An isoleucine at the start of a helix is the centerpiece of this site on a Cro/C1-type HTH DNA-binding domain protein. A nanobody meets it with all three CDR loops.

Target: MYHVDVNKLNGKIAERNTTKEALADAIGINRSTFYRRLKTSTLTIRDIHGICKELSLTANEAVEIFLAA

Starting nanobody: QVQLVESGGGLVQAGGSLRLSCAASGRTSGISIVGWFRQAQGKEREFVATIIWIGDITYYTNSVKGRFTISRDDATNTVYLQMNSLKPEDTAIYYCAARTGDVTLNVVSRSLYAYWGQGTQVTVSS

In silico complex, binder last:
């Protein structure tokens, strides 16, 4: 089962000078829901699209972060 | 409520190419993920490639990465699988499958796909 590579996600958040809290707000979910979905790998397509848009991720970056083996 | 029809299979020499099509009809506005699976004789149906509708994110099983390309044409509700540098090991029945709604990214689990085509045979001769 694939999982979220939280280290790579955190790296992109830092690179874009933002926070997980600001990212959760930007994609329209509360922070506790965001952290829970990260921990349990239950981010939805809408969540992932919002993250990719906010962080300006390429498709390759999205695969490496959200579909990590 | 979604119907999928595969086409484009056939017999091809090793090293050759084929392009599979998956035409979607019915309530297609709800499609969120389309995947290709394949089943070789005596094996379980296995994941090949997927395209996530929003953002056009694509993902491939390791054995086809660099050789296969999944794409879609929104105007015709058709998903393509371009298969290059084909090997005898690629011989299988190829199925397209779809998920609808705002689902999780478990793209490789065939049990999560609600809609399936009837399959198209690809045979790669050595």
């Amino acid at each position: 089962m694939y999982h979220v590579d939280v280290n790579k996600l955190n790296g992109k958040i830092a690179e874009r000078n933002t926070t997980k809290e600001a990212l959760a707000d930007a994609i329209g979910i509360n922070r506790s829901t965001f952290y829970r979905r990260l921990k349990t790998s239950t981010l939805t397509i809408r969540d992932i699209h919002g993250i990719c848009k906010e962080l300006s991720l390429t498709a390759n970056e999205a695969v490496e972060i959200f579909l990590a083996a | 409520q979604v119907q999928l029809v595969e086409s484009g299979g056939g017999l091809v020499q090793a090293g050759g190419s084929l392009r599979l099509s998956c035409a979607a009809s019915g309530r297609t506005s709800g499609i969120s993920i389309v995947g290709w699976f394949r089943q070789a004789q005596g094996k379980e149906r296995e994941f090949v490639a997927t395209i996530i509708w929003i953002g056009d994110i694509t993902y491939y099983t390791n054995s086809v990465k660099g050789r296969f390309t999944i794409s879609r044409d929104d105007a015709t509700n058709t998903v393509y699988l371009q298969m290059n540098s084909l090997k005898p090991e690629d011989t299988a029945i190829y199925y397209c499958a779809a998920r609808t709604g705002d689902v999780t990214l478990n793209v490789v689990s065939r049990s999560l796909y609600a809609y399936w085509g009837q399959g198209t045979q690809v045979t790669v001769s050595s």

Every structure and binding effect here comes from computer prediction, with no laboratory test behind it. Numbering is sequential along each chain, not by an antibody scheme.

The isoleucine is target I45, contacted by binder I33 in CDR1, I52 and I54 in CDR2, and L105 in CDR3. All mutations are in the binder, each round starting from the running best.

What does G55D + V108N do, when G55 in CDR2 grazes target H49 and V108 in CDR3 rests on target Y2?

Result: The modelled interaction gets weaker. No reliable pose emerges, so contacts cannot explain why.

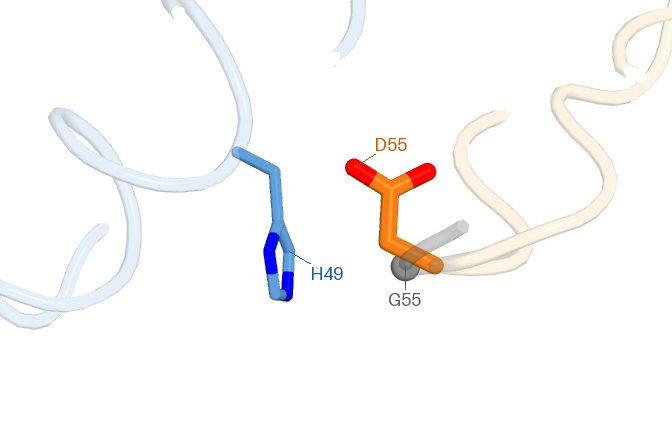
G55D near target H49, overlaid on the earlier pose, with the old side chain gray, the new orange and target residues blue. The close-ups each come from a single predicted structure, whose polar contacts are dashed; the text goes by what most predictions agree on, which may be fewer bonds.

And if the pair is I54V + G55D, where I54 lies against target I45 and H49?

Result: This is a poorer predicted binder, with an uncertain placement. Aspartate 55, common to both rounds, may suit the starting pose badly.

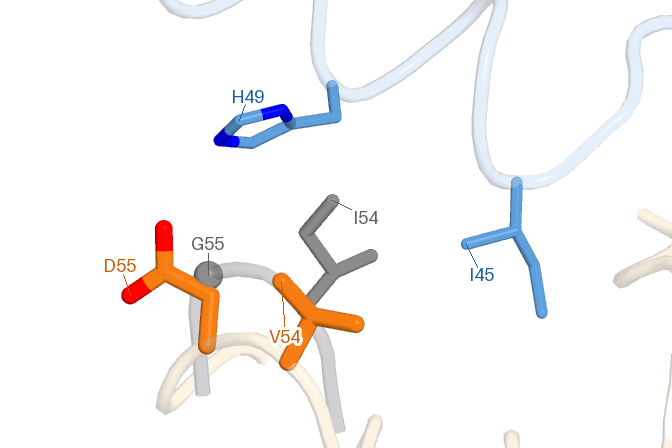
I54V + G55D overlaid on the earlier pose, with target I45 and H49.

How about I54V + R99N, adding a CDR3 position with no lasting target contact?

Result: The modelled interaction gets much stronger, making this the running best. V54 keeps target H49 but leaves I45, and N99 stays off the target. Binder I57 gains target A59, V103 packs against I45, and L105 forms a backbone hydrogen bond with target L43, while several contacts lapse, including binder I33 with I45. The loops seem to reseat, though neither mutation can take sole credit.

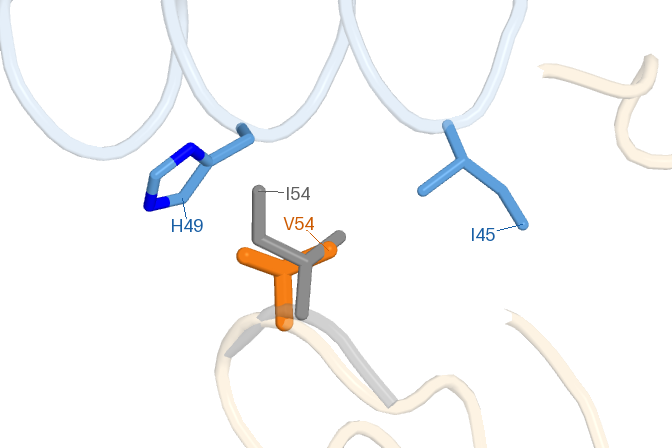
I54V with target I45 and H49.

What follows from V54S + T104L, with V54 on target H49 and T104 in CDR3 skimming target T42, L43 and T44?

Result: It scores far below the running best in predicted binding. S54 still meets H49 and L104 reaches T42. Serine may offer too little nonpolar surface, or leucine may fit the polar threonines poorly.

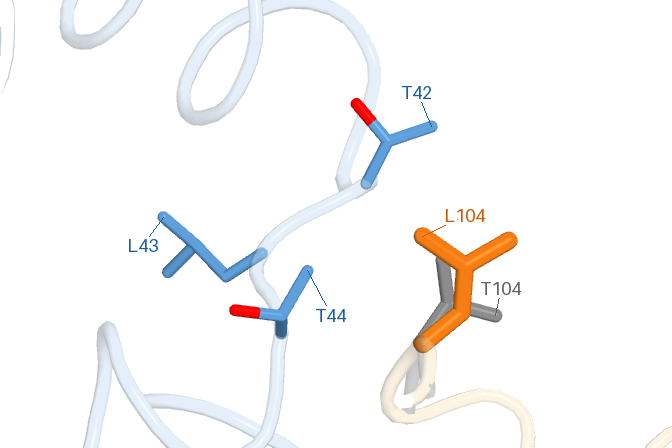
T104L with target T42, L43 and T44.

What about T104R + N106S, changing that lightly engaged threonine and a CDR3 asparagine without stable target contact?

Result: The pair is expected to reduce affinity sharply. R104 reaches target T42 and binder L105 trades target T44 for L67, while binder I57 loses target A59. Larger side chains at 104 may displace the loop.

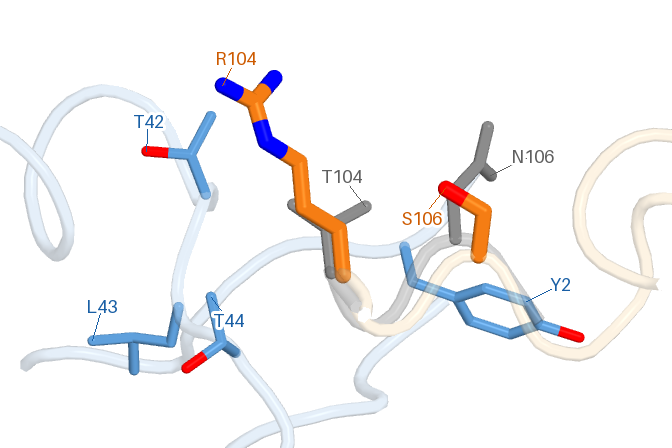
T104R + N106S with target Y2, T42, L43 and T44.

Where does I57V + L105R lead? I57 in CDR2 covers target A59, while L105 bonds to the backbone of target L43 and leans on T44, I45 and I48.

Result: The modelled interaction gets far weaker, with no trustworthy pose. Burying arginine's charge among isoleucines is a plausible cause.

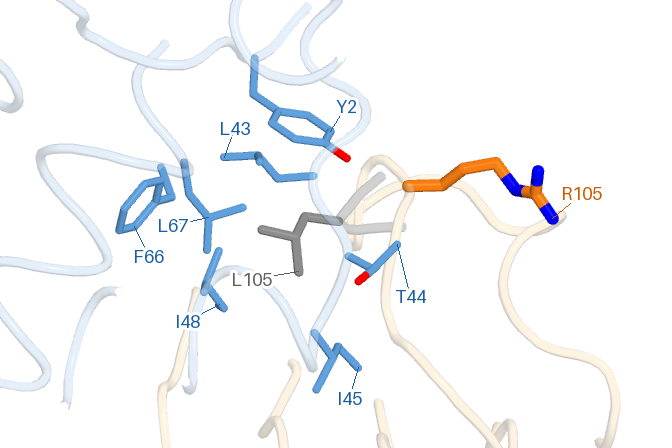
L105R overlaid on the earlier pose, with target residues including L43, T44, I45 and I48.

What happens with V54S + Y59W, when V54 touches target H49 and Y59 in CDR2 covers target V63 and L67?

Result: This is a much poorer predicted binder. W59 adds target Y2, but binder I57 leaves target A59 and L105 leaves target T44. Tryptophan may be too bulky, though S54 has now appeared in two large declines.

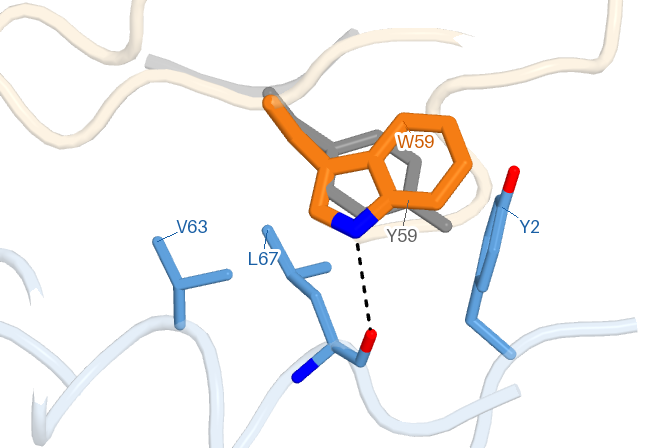
Y59W with target Y2, V63 and L67.

How does Y59I + V108I compare, replacing the same tyrosine and a valine now without a regular target partner?

Result: Predicted binding is essentially unchanged, and the running best stays. I59 swaps target V63 for Y2 and keeps L67, while binder V107 and I108 also meet Y2. Position 59 apparently can do without an aromatic ring.

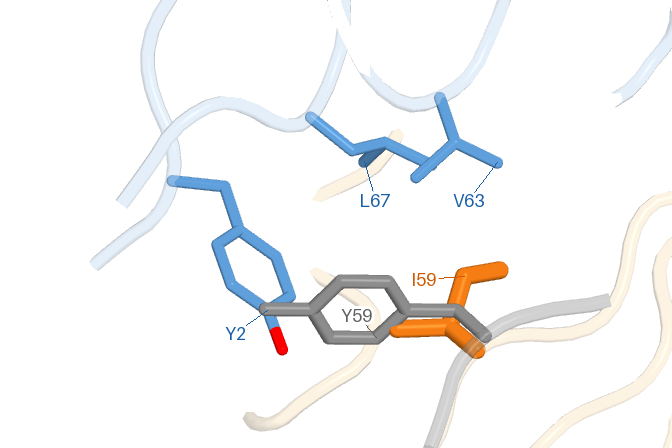
Y59I with target Y2, V63 and L67.

What of I52M + I57T, given that I52 presses on target I45 and I57 on target A59?

Result: These mutations are expected to reduce affinity greatly, and the pose is unresolved. Flexible methionine and polar threonine may replace isoleucine poorly on these hydrophobic helix surfaces.

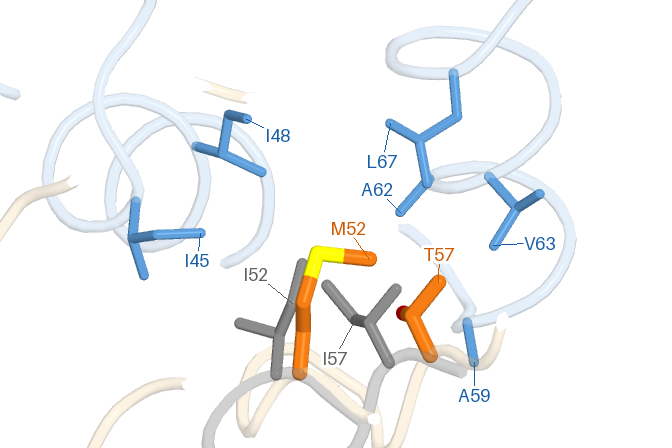
I52M + I57T overlaid on the earlier pose, with target residues including I45, A59 and A62.

How does I57T + Y59F fare, altering the residues over target A59, V63 and L67?

Result: Modelled binding falls far below the running best, without a dependable pose. Phenylalanine removes only a hydroxyl, so suspicion falls on position 57, where every shortening has accompanied a large decline.

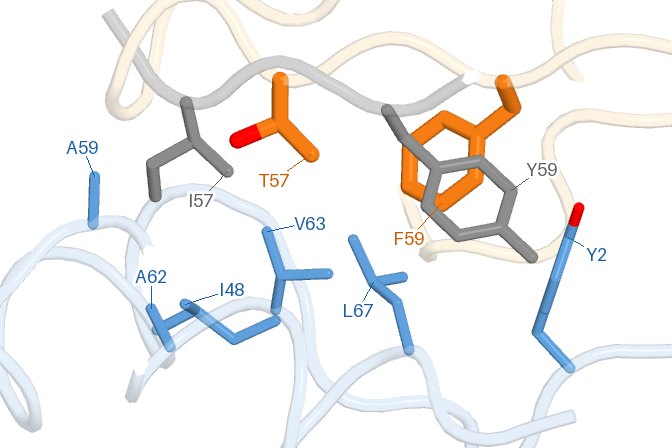
I57T + Y59F overlaid on the earlier pose, with target residues including A59, V63 and L67.

What would L105Y + N106S do to the leucine against target L43, T44, I45 and I48, and to its unengaged neighbor?

Result: The modelled interaction weakens greatly, and no clear pose is found. Tyrosine, like arginine, may overfill the leucine's space, although S106 also featured in an earlier decline.

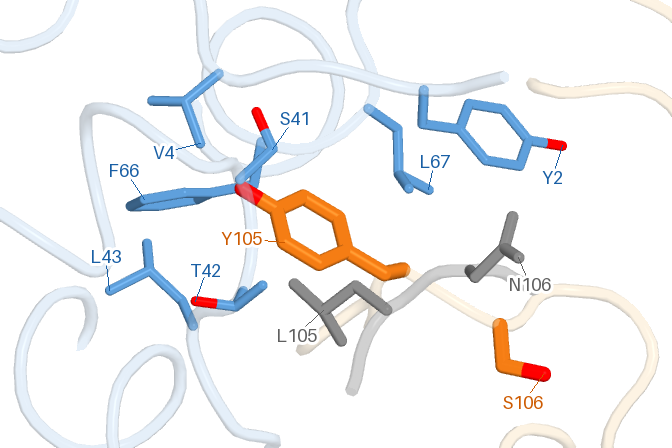
L105Y + N106S overlaid on the earlier pose, with target residues including Y2, L43, F66 and L67.

And D102H + V108L? D102 in CDR3 hydrogen-bonds to target T44 and the backbone of I45 and R46, while V108 has no firm contact.

Result: A far poorer predicted binder emerges, its placement uncertain. Aspartate's negative charge suits the exposed backbone NH groups at a helix start, a capping role histidine probably cannot fill.

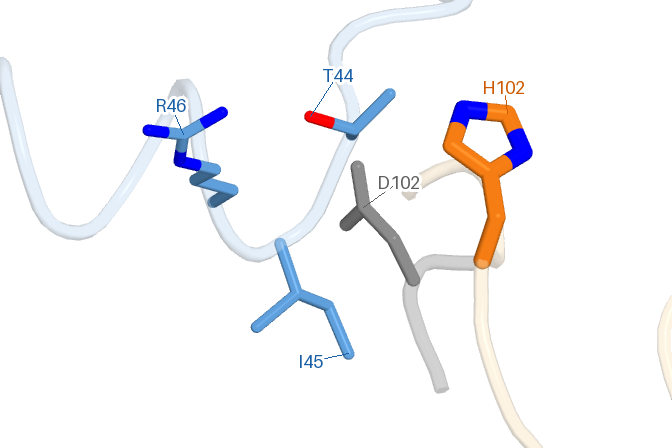
D102H overlaid on the earlier pose, with target T44, I45 and R46.

Does S32A + N106D matter, when S32 in CDR1 only brushes target I45 and N106 has no consistent contact?

Result: Predicted affinity drops steeply. Neither position gains a contact, but binder D102 loses its bonds to target T44 and the I45 backbone, while binder G101 bonds to the backbone of I45 and R46. CDR3 appears to shift, perhaps because of the added charge.

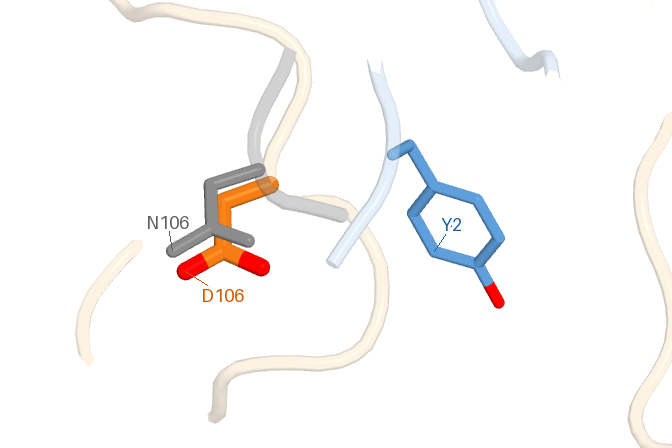
N106D with target Y2.

What comes of G55D + Y59V, with G55 now grazing target A59 and Y59 on target V63 and L67?

Result: The pair is expected to enhance affinity and becomes the running best. D55 hydrogen-bonds to target H49, V59 meets target Y2 and L67, and binder V107 and V108 touch Y2. Aspartate 55 accompanied declines earlier, so its value probably depends on the reseated loops or on V59.

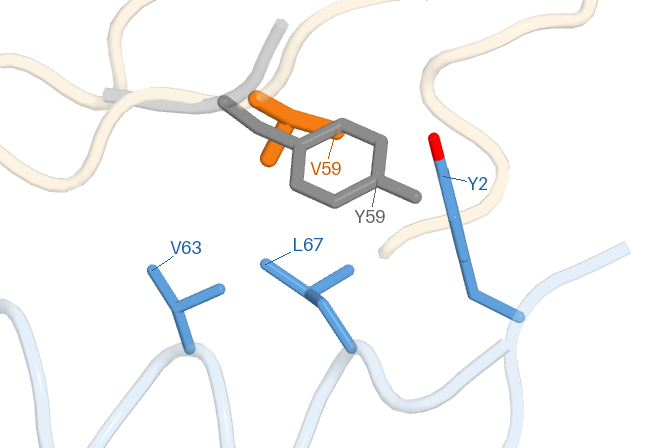
Y59V with target Y2, V63 and L67.

What does T58K + V108N bring, where T58 in CDR2 skims target V63 and V108 rests on target Y2?

Result: The modelled interaction gets stronger, and both mutations join the running best. K58 and N108 keep the same partners, so the gain may be indirect. Binder D102 regains its starting salt bridge with target R46, and L105 moves from target L67 toward L43 and T44. N108 accompanied a decline in the first round, so context seems to matter here too.

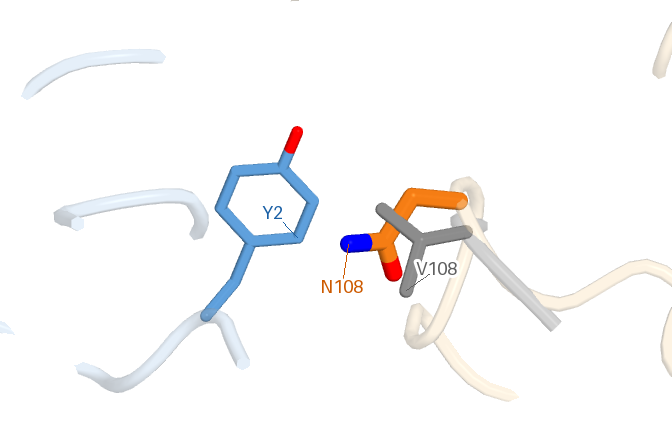
V108N with target Y2.

What about L105I + N108V, with L105 against target L43, T44, I45 and I48, and N108 on target Y2?

Result: It scores below the running best in predicted binding. I105 keeps the backbone bond but trades T44 for target L67, and V108 still touches Y2. Isoleucine's earlier branch may fit less well, or losing N108 may be the cost.

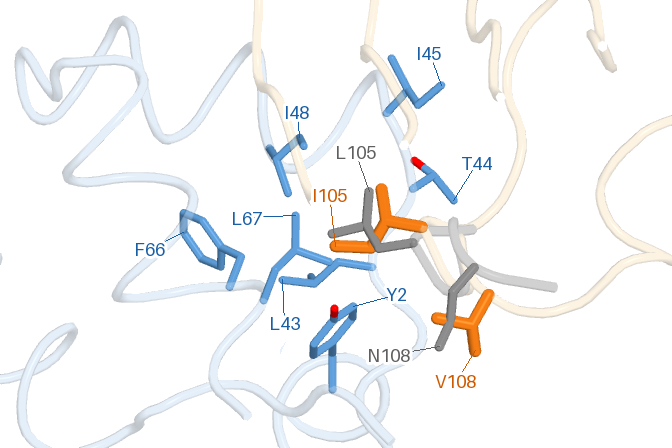
L105I + N108V with target residues including Y2, L43, T44, I45 and L67.

The best design overall carries I54V + G55D + T58K + Y59V + R99N + V108N. It is a far better predicted binder than the start, with a confidently modelled interface.

Final nanobody: QVQLVESGGGLVQAGGSLRLSCAASGRTSGISIVGWFRQAQGKEREFVATIIWVDDIKVYTNSVKGRFTISRDDATNTVYLQMNSLKPEDTAIYYCAANTGDVTLNVNSRSLYAYWGQGTQVTVSS

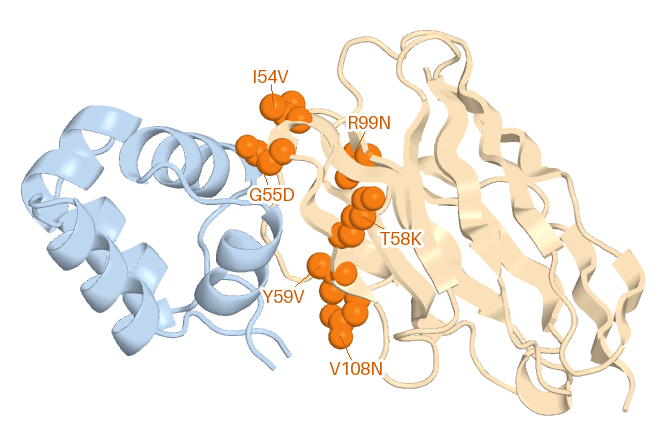
The final complex, target pale blue and binder pale orange, with side chains changed from the start as orange spheres.

So what does this target want? The predictions favor an aspartate at binder 102 to cap the helix at target T44 to R46, with the backbones of binder V103 and L105 bonding to target I45 and L43. They favor leucine at 105 and isoleucine at 52 around target I45, and isoleucine at 57 over target A59 and A62. Target H49 is best met by binder V54 and, in this setting, D55. Target Y2 and L67 suit a compact aliphatic residue at 59, with binder V107 and N108 also on Y2.

Although mutations were only tried in pairs, the predictions argue against replacing D102 or N106, enlarging 104 or 105, shortening 57, or putting serine at 54.